# Side-chain changes in a minibinder against a class B acid phosphatase

The starting design is a helical minibinder of 91 residues, set against the class B acid phosphatase of *Salmonella arizonae*. The structures and binding effects described here, however plausible, are computed predictions rather than measurements.

Target sequence: LVSSPSTLNPGTNVAKLAEQAPVHWVSVAQIENSLTGRPPMAVGFDIDDTVLFSSPGFWRGKKTYSPNSDDYLKNPAFWEKMNNGWDEFSIPKEVARQLIDMHVRRGDSIYFVTGRSQTKTETVTNTLADNFHIPAANMNPVIFAGDKPGQNTKIQWLQEKNIRIFYGDSDNDITAARDCGIRGIRILRAANSTYKPLPQAGAFGEEVIVNSEY

Starting binder sequence: MVSELERELIKVMAEFNKFKDMWIDLMSGEGRKLYKRLIKAAERGDKKAGKYLKKFLKLFKKKLKKHGLSEENPNVKALIKALEKFIKKNS

Computed backbone of the complex, before any changes:
Amino acid sequence: LVSSPSTLNPGTNVAKLAEQAPVHWVSVAQIENSLTGRPPMAVGFDIDDTVLFSSPGFWRGKKTYSPNSDDYLKNPAFWEKMNNGWDEFSIPKEVARQLIDMHVRRGDSIYFVTGRSQTKTETVTNTLADNFHIPAANMNPVIFAGDKPGQNTKIQWLQEKNIRIFYGDSDNDITAARDCGIRGIRILRAANSTYKPLPQAGAFGEEVIVNSEY
Amino acid sequence: MVSELERELIKVMAEFNKFKDMWIDLMSGEGRKLYKRLIKAAERGDKKAGKYLKKFLKLFKKKLKKHGLSEENPNVKALIKALEKFIKKNS
């Protein structure tokens, strides 16, 4: 297929359109159709801004621990709170409900691979299983890959779990999938996420799910 | 139907950090169990969803006032209108 038509309002100008590479827009239905006849497989999701709109908890963390910087992201006390209750403020994204339901119907194994720091205990696994109605047979404990400068910490987990499709909002989700030779699919990040700057969807020629920012 | 509610909540929170503060307050107290009941009922198509939504909307409006948020704000108004429409469908 050549590039899909843009979902953008035609009110943009010709110069901007000429500068944009075509975005490979897809729907969840198109992804499902592409998997017809394929056996069950392992698939993976990032968490923050991919399956959960988790900005309320991260906003609380910023205000509580580092109002004028991002130092809260290096604070173990923040991660203990975030991973052990503050997803009660998170909202499941519509696209994630659709994708997870489709993959569960396929019999796929569902992994979550996050850059969040690991904590001694976590309730995120149970929160995700409950919110998305993931049967025990399809669910796996959250993989807290963490975040190390100069490394894509997700690559080892994509390989180890034999993940065949990885869904994420961030550039490093897409590049991890590309570096593993697997399908990386972009979820749009909500415009006012606490996680800035917003990535340019389609920057690596990847599939991008239409209307997936909410 | 649940996805529609969640989408509208995300849109409003994407506009206002002050709304995130109100949401955290609501979900740290009485609203948490009520919201979970609402979501479960709505997912099943259970007509009790309308009952839970009425109660939730009442508490939601109380929390808006507490946090200095106006029901006349266009984003908040759109969310309330969507909630009220959902109540009518499920009453």
């Amino acid at each position: 297929l050549v590039s899909s038509p843009s979902t953008l309002n035609p009110g943009t100008n010709v110069a901007k359109l000429a500068e944009q590479a075509p975005v490979h827009w897809v729907s969840v239905a198109q992804i499902e159709n592409s998997l017809t006849g394929r056996p069950p497989m392992a698939v993976g999701f990032d968490i923050d801004d991919t399956v959960l709109f988790s900005s309320p908890g991260f906003w609380r963390g910023k205000k509580t621990y580092s109002p004028n910087s991002d130092d809260y992201l290096k604070n173990p006390a923040f991660w203990e709170k975030m991973n052990n209750g503050w997803d009660e403020f998170s909202i499941p994204k519509e696209v994630a409900r659709q994708l997870i339901d489709m993959h569960v119907r396929r019999g796929d194994s569902i992994y979550f691979v996050t850059g969040r720091s690991q904590t001694k205990t976590e309730t995120v696994t149970n929160t995700l299983a409950d919110n998305f109605h993931i049967p025990a047979a399809n669910m796996n404990p959250v993989i807290f890959a963490g975040d190390k400068p100069g490394q894509n910490t997700k690559i080892q987990w994509l390989q180890e779990k034999n993940i065949r499709i990885f869904y994420g909002d961030s550039d490093n989700d897409i590049t991890a999938a590309r570096d593993c030779g697997i399908r990386g699919i972009r979820i749009l990040r909500a415009a006012n996420s606490t996680y800035k700057p917003l990535p340019q969807a389609g920057a690596f020629g990847e599939e991008v799910i239409v209307n997936s920012e909410y | 139907m649940v996805s529609e509610l969640e989408r509208e909540l995300i849109k409003v929170m994407a506009e206002f950090n002050k709304f995130k503060d109100m949401w955290i307050d609501l979900m740290s107290g009485e609203g948490r169990k009520l919201y979970k009941r609402l979501i479960k009922a709505a997912e099943r198509g259970d007509k009790k969803a309308g009952k839970y939504l009425k109660k939730f909307l009442k508490l939601f409006k109380k929390k808006l006032k507490k946090h200095g948020l106006s029901e006349e704000n266009p984003n908040v108004k759109a969310l309330i209108k969507a909630l009220e429409k959902f109540i009518k469908k499920n009453s």

In the binder's first helix, I10 and M13 rest against the target's loop residues F53 and I91, while E6 and R7 form salt bridges with target R97 and E94, respectively. In the second helix, W23, I24 and M27 gather around target F89, and N17, K20 and D21 meet target W59. The third helix reaches target E88 through R32, and target R97 and H133 through E43.

Each trial alters the best design so far, called the baseline, and is compared with it.

## Trial 1: A14Q

The A14Q variant is predicted to be no different from the baseline in binding. In the first helix, binder A14 touches the target's loop residue N192. The longer glutamine also reaches target A190, and a backbone hydrogen bond to N192 appears. Elsewhere, binder R32 loses its salt bridge with target E88, so gains and losses may cancel. Alanine stays.

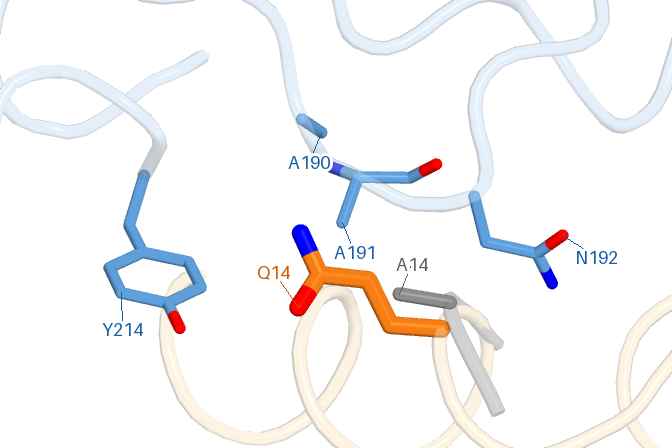
A14Q beside target A190 and N192, with the old side chain in gray, the new one in orange and target residues in blue. Dashes in these pictures mark polar contacts in a single prediction; some don't hold up in repeat predictions, and the text doesn't count them.

## Trial 2: M13W

Predicted binding strength for the M13W variant seems level with the baseline. Binder M13, in the first helix, lies against target F53 and I91. Tryptophan keeps F53 but trades I91 for P56 and N192, with a backbone hydrogen bond to the latter. The site appears to accept a large ring by redistributing its contacts, without a net benefit. Methionine is retained.

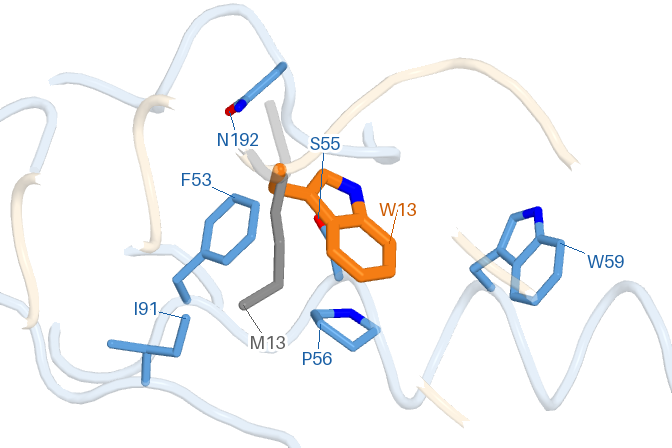
M13W among target F53, P56, I91 and N192.

## Trial 3: E6Q/K20F

It seems from the model that the E6Q/K20F variant binds the target slightly less strongly than the baseline. In the first helix, neutral Q6 offers target R97 a hydrogen bond where glutamate makes a salt bridge. In the second, F20 keeps lysine's contacts with target S55 and W59 and adds F53, P56 and T194, while binder M13 loses touch with F53. Either change could account for the small decline, and neither is kept.

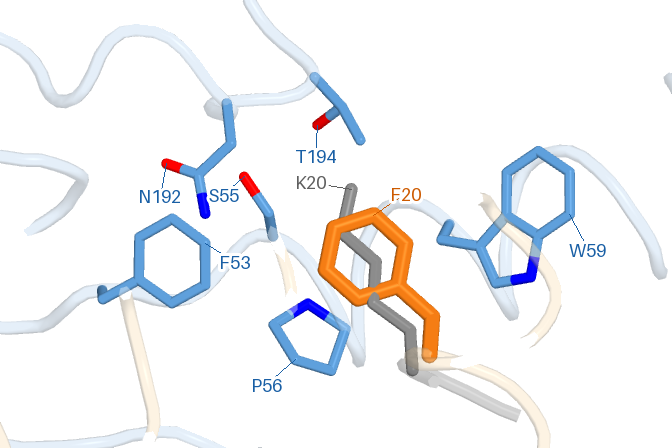
K20F with target F53, S55, P56, W59 and T194.

## Trial 4: A14T

With A14T in place, the binder matches the baseline in predicted binding. Threonine preserves the contact with target N192, gains a backbone hydrogen bond there and reaches target F53. As with glutamine, the salt bridge from binder R32 to target E88 disappears. Extra contact at this position again brings no clear advantage, so A14 remains.

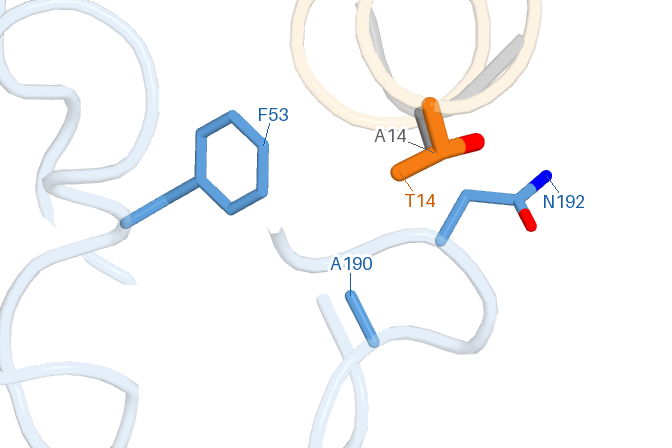
A14T near target F53, A190 and N192.

## Trial 5: I24Y

The I24Y variant is predicted to be a weaker binder than the baseline. Binder I24, in the second helix, fits among target P56, R60 and F89. Tyrosine still meets R60 and F89 but loses P56, and binder R32 gives up its salt bridge with target E88. A compact, branched hydrocarbon probably fits beside the proline better than a long, flat ring does. Isoleucine stays.

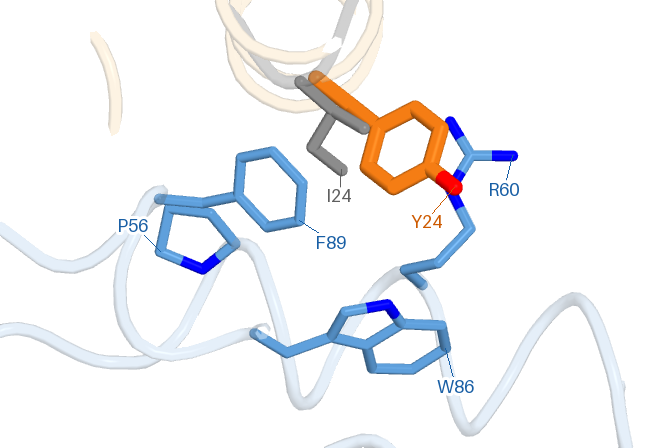
I24Y beside target P56, R60 and F89.

## Trial 6: E6Q/S28T

Computed binding strength for the E6Q/S28T variant seems lower than for the baseline. Binder Q6 again replaces the salt bridge to target R97 with a hydrogen bond. In the second helix, S28 only grazes target R60 and F89, whereas threonine settles against F89. Binder R32 also loses contact with target E88.

The missing charge pairs could matter, as could threonine's branching next to the backbone, which is often awkward in a helix. This trial cannot separate the changes, and both are dropped.

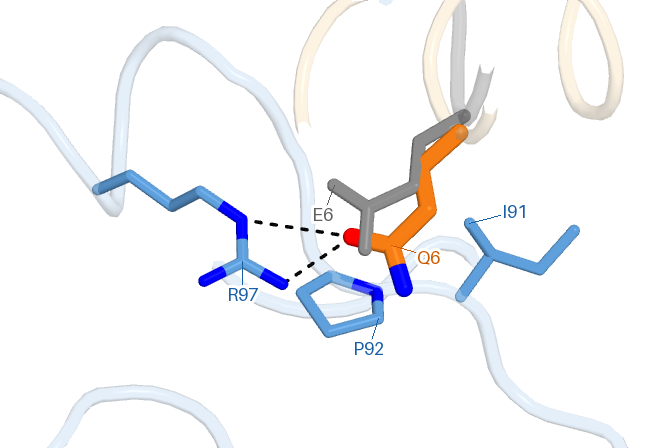
E6Q with target I91, P92 and R97.

## Trial 7: I10W

It seems that the I10W variant, as modelled, binds less strongly than the baseline. Binder I10 sits in the first helix among target F53, I91 and Y214. Tryptophan extends to target A190 and E213 but leaves I91. Along the same helix, binder S3, L9 and K11 lose their respective contacts with target E94, I91 and Y214. This suggests that the bulky ring disturbs the seating of the helix. I10 is retained.

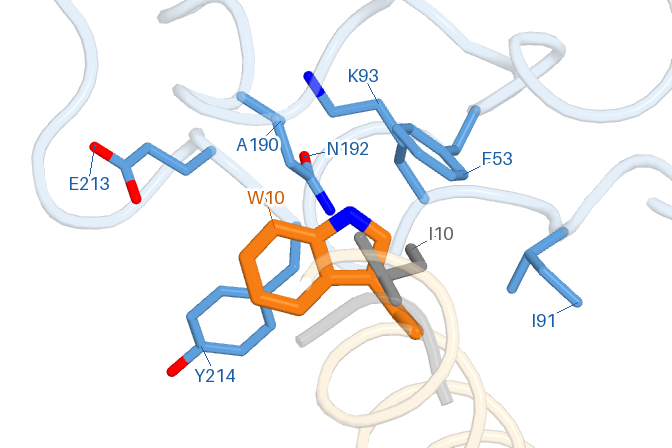
I10W among target F53, I91, A190, E213 and Y214.

## Trial 8: S3A

With S3A in place, the binder outperforms the baseline in predicted binding. Near the start of the first helix, serine and alanine both touch target E94, so the contacts do not explain the gain. Alanine generally favors a helix and has no hydroxyl to strip of water, either of which might help in this setting. S3A is carried into the baseline.

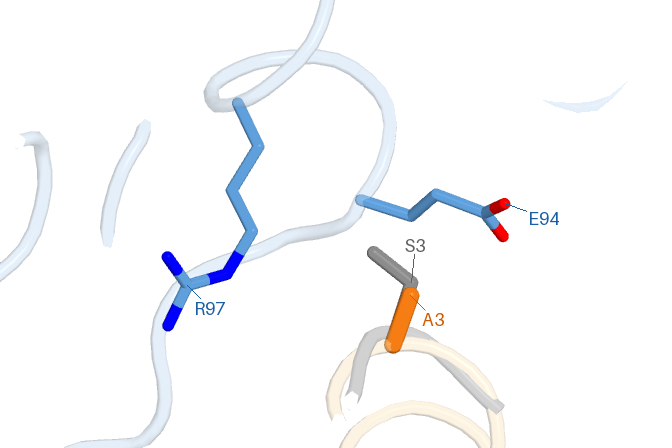
S3A near target E94 and R97.

## Trial 9: F16N/K20L

The F16N/K20L variant is predicted to be a stronger binder than the baseline. Binder F16, in the loop between the first two helices, has no lasting target contact, and asparagine only brushes target T194. Binder K20 now meets target S55, P56 and W59; leucine keeps these and adds F53, although binder M13 loses target I91.

Leucine plausibly suits this largely nonpolar patch because it covers the rings without bringing a charge among them. The pair alone cannot show which change is responsible. Both join the baseline.

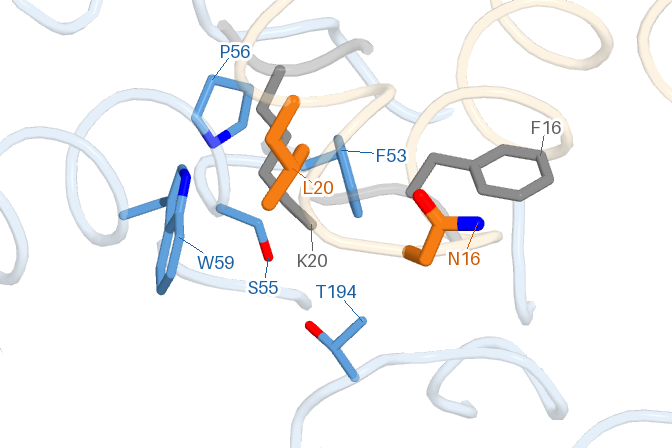
F16N/K20L with target F53, S55, P56, W59 and T194.

## Trial 10: S28T/K48D

Predicted binding strength for the S28T/K48D variant seems lower than for the baseline. Binder T28 again turns a glancing approach to target F89 into a firm contact. Position 48, in the fourth helix, has no lasting target contact with either charge. Elsewhere, binder A14 loses target F53 and N192, while binder L9 and M13 gain target I91.

Both variants containing S28T fare worse, which casts suspicion on threonine without isolating it. The baseline is unchanged.

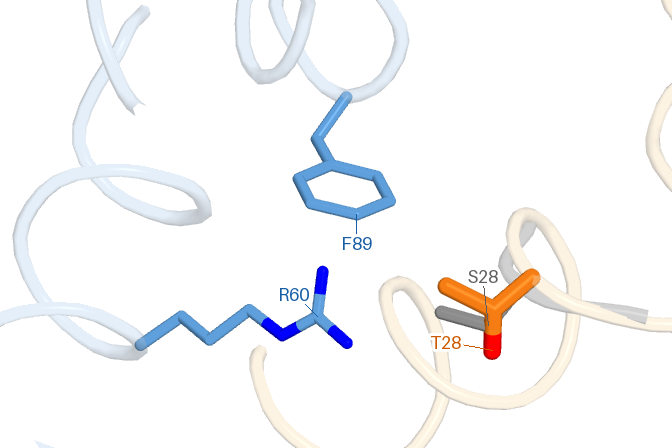
S28T beside target R60 and F89.

## Trial 11: L20K

It seems from the prediction that the L20K variant binds less strongly than the baseline. Restoring lysine to the second helix preserves contact with target S55, P56 and W59 and adds a hydrogen bond to the backbone of target N192, but F53 is lost. Binder A14 loses F53 as well.

Because binder N16 remains, this reversal isolates position 20 and supports a contribution from leucine itself. The new hydrogen bond apparently cannot make up for leucine's fit. L20 stays.

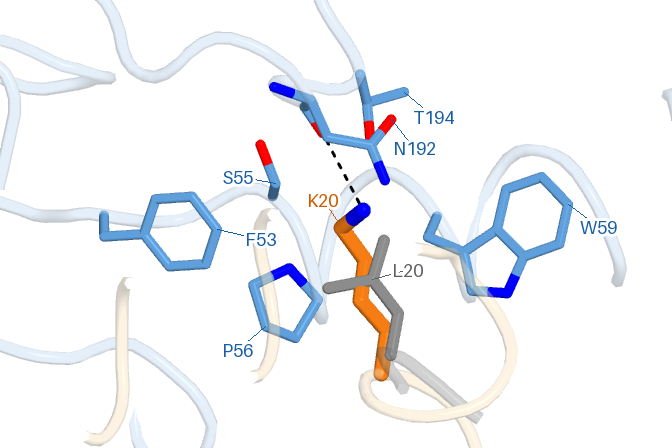
L20K among target F53, S55, P56, W59 and N192.

## Trial 12: N17D/M27K

With N17D/M27K in place, the binder slightly outperforms the baseline in computed binding. Both positions lie in the second helix. D17 rests against target W59 just as asparagine does. K27 keeps methionine's contact with target F89 and also engages target E88, through a salt bridge and a hydrogen bond to its backbone.

Lysine seems suited here because its hydrocarbon stem can lie beside the ring while its charged tip meets the acid. The small gain still belongs to the pair, and both changes are carried forward.

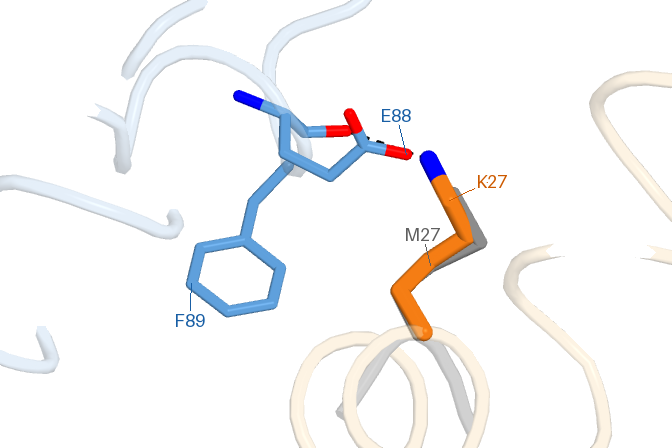
M27K beside target E88 and F89.

## Trial 13: A14S

The A14S variant is expected to be no different from the baseline in binding. Binder A14 now touches target F53. Serine keeps that contact and adds a hydrogen bond to target N192, while binder K40 gains a salt bridge with target D130. Such polar bonds may do little more than replace interactions with water. Alanine is retained.

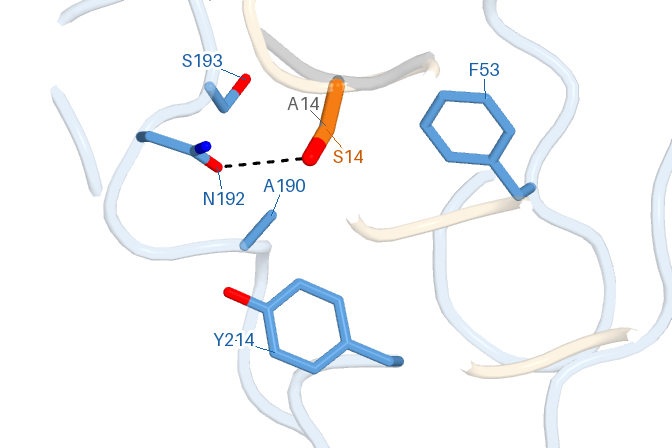
A14S near target F53 and N192.

## Trial 14: R7Y/L20V

Modelled binding strength for the R7Y/L20V variant seems lower than for the baseline. In the first helix, Y7 keeps arginine's contact with target Y214 but cannot make its salt bridge with target E94. Binder E6 also ends up close to E94, putting negative charges together. In the second helix, the shorter V20 holds target P56 and W59 but loses F53 and S55. Poorer charge pairing and shorter reach are both plausible causes, and neither change is kept.

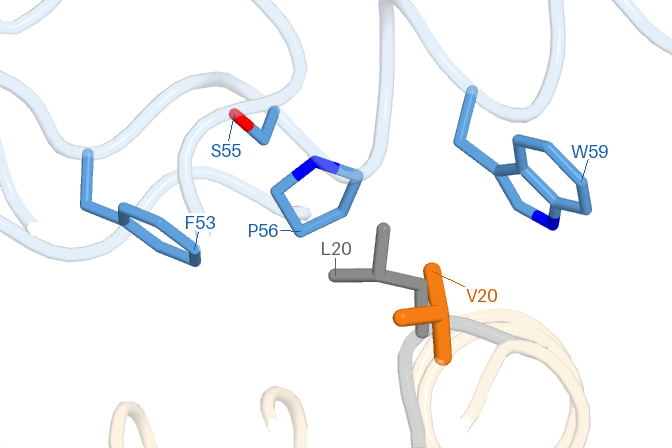
L20V with target F53, S55, P56 and W59.

## Trial 15: E6Q/K27M

It seems that the E6Q/K27M variant, as computed, binds about as strongly as the baseline. Binder Q6 exchanges the salt bridge to target R97 for a hydrogen bond. Binder M27 keeps target F89 but gives up lysine's interactions with E88, and binder A14 regains target N192.

Neither salt bridge looks essential in this setting. That cautions against blaming E6Q for the earlier declines or crediting K27 alone for the earlier gain. E6 and K27 stay.

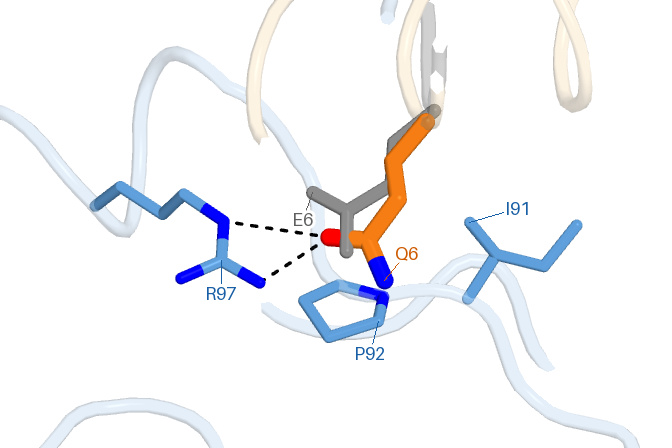
E6Q beside target I91, P92 and R97.

## Trial 16: A3S/L20F

With A3S/L20F in place, the binder matches the baseline in predicted binding. Binder position 3 touches target E94 either way. F20 keeps all of leucine's partners and adds target N192, while binder E43 gains a salt bridge with target R97. These additions might offset the loss of alanine, or both changes might be nearly neutral here. Neither is adopted.

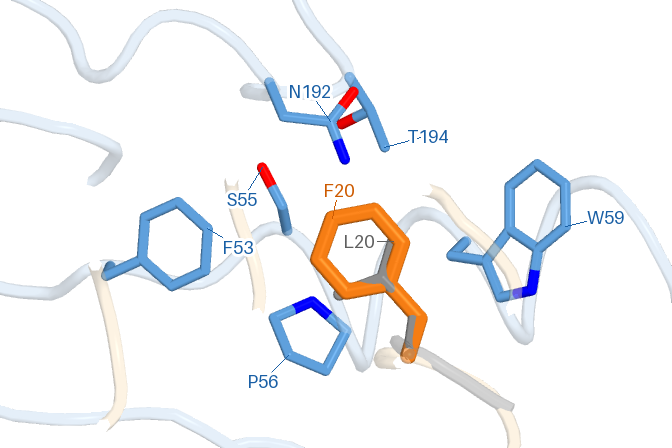
L20F among target F53, S55, P56, W59 and N192.

## The final design: S3A/F16N/N17D/K20L/M27K

The best design overall is the baseline established in trial 12. Its predicted binding is far better than that of the starting design, and its interface is modelled with confidence.

Final binder sequence: MVAELERELIKVMAENDKFLDMWIDLKSGEGRKLYKRLIKAAERGDKKAGKYLKKFLKLFKKKLKKHGLSEENPNVKALIKALEKFIKKNS

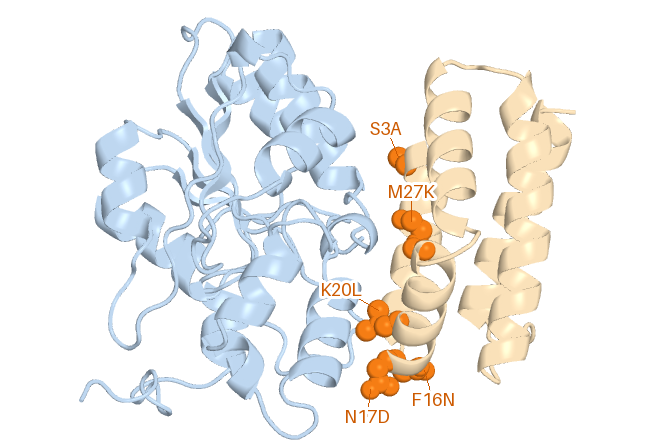
The whole final complex, with the target in pale blue, the binder in pale orange and side chains that differ from the start as orange spheres.

## What this target wants from a binder

The predictions favor well-fitted nonpolar side chains over target F53, P56, W59, F89 and I91. The clearest preferences are for isoleucine at binder positions 10 and 24, and for leucine over lysine at 20. Phenylalanine at 20 gives mixed results, always in paired changes. Binder M13 and W23 complete this surface, with W23 also hydrogen bonding to the backbone of target F89, although it is never varied.

Around this core, the favored design pairs binder E6, R7, D21 and K27 with target R97, E94, K63 and E88, respectively. No trial isolates these charges, and those at 6 and 27 can be removed together without a predicted cost. Alanine is favored at binder position 3, position 13 tolerates tryptophan, and position 14 accepts alanine, serine, threonine or glutamine about equally.

The predictions argue against tryptophan at binder position 10, tyrosine at 24 and lysine at 20. They also disfavor R7Y/L20V and both combinations containing S28T, though individual blame is uncertain. Overall, they favor side chains that fit the nonpolar surface while leaving the helices well seated, and an added contact or hydrogen bond often brings no gain.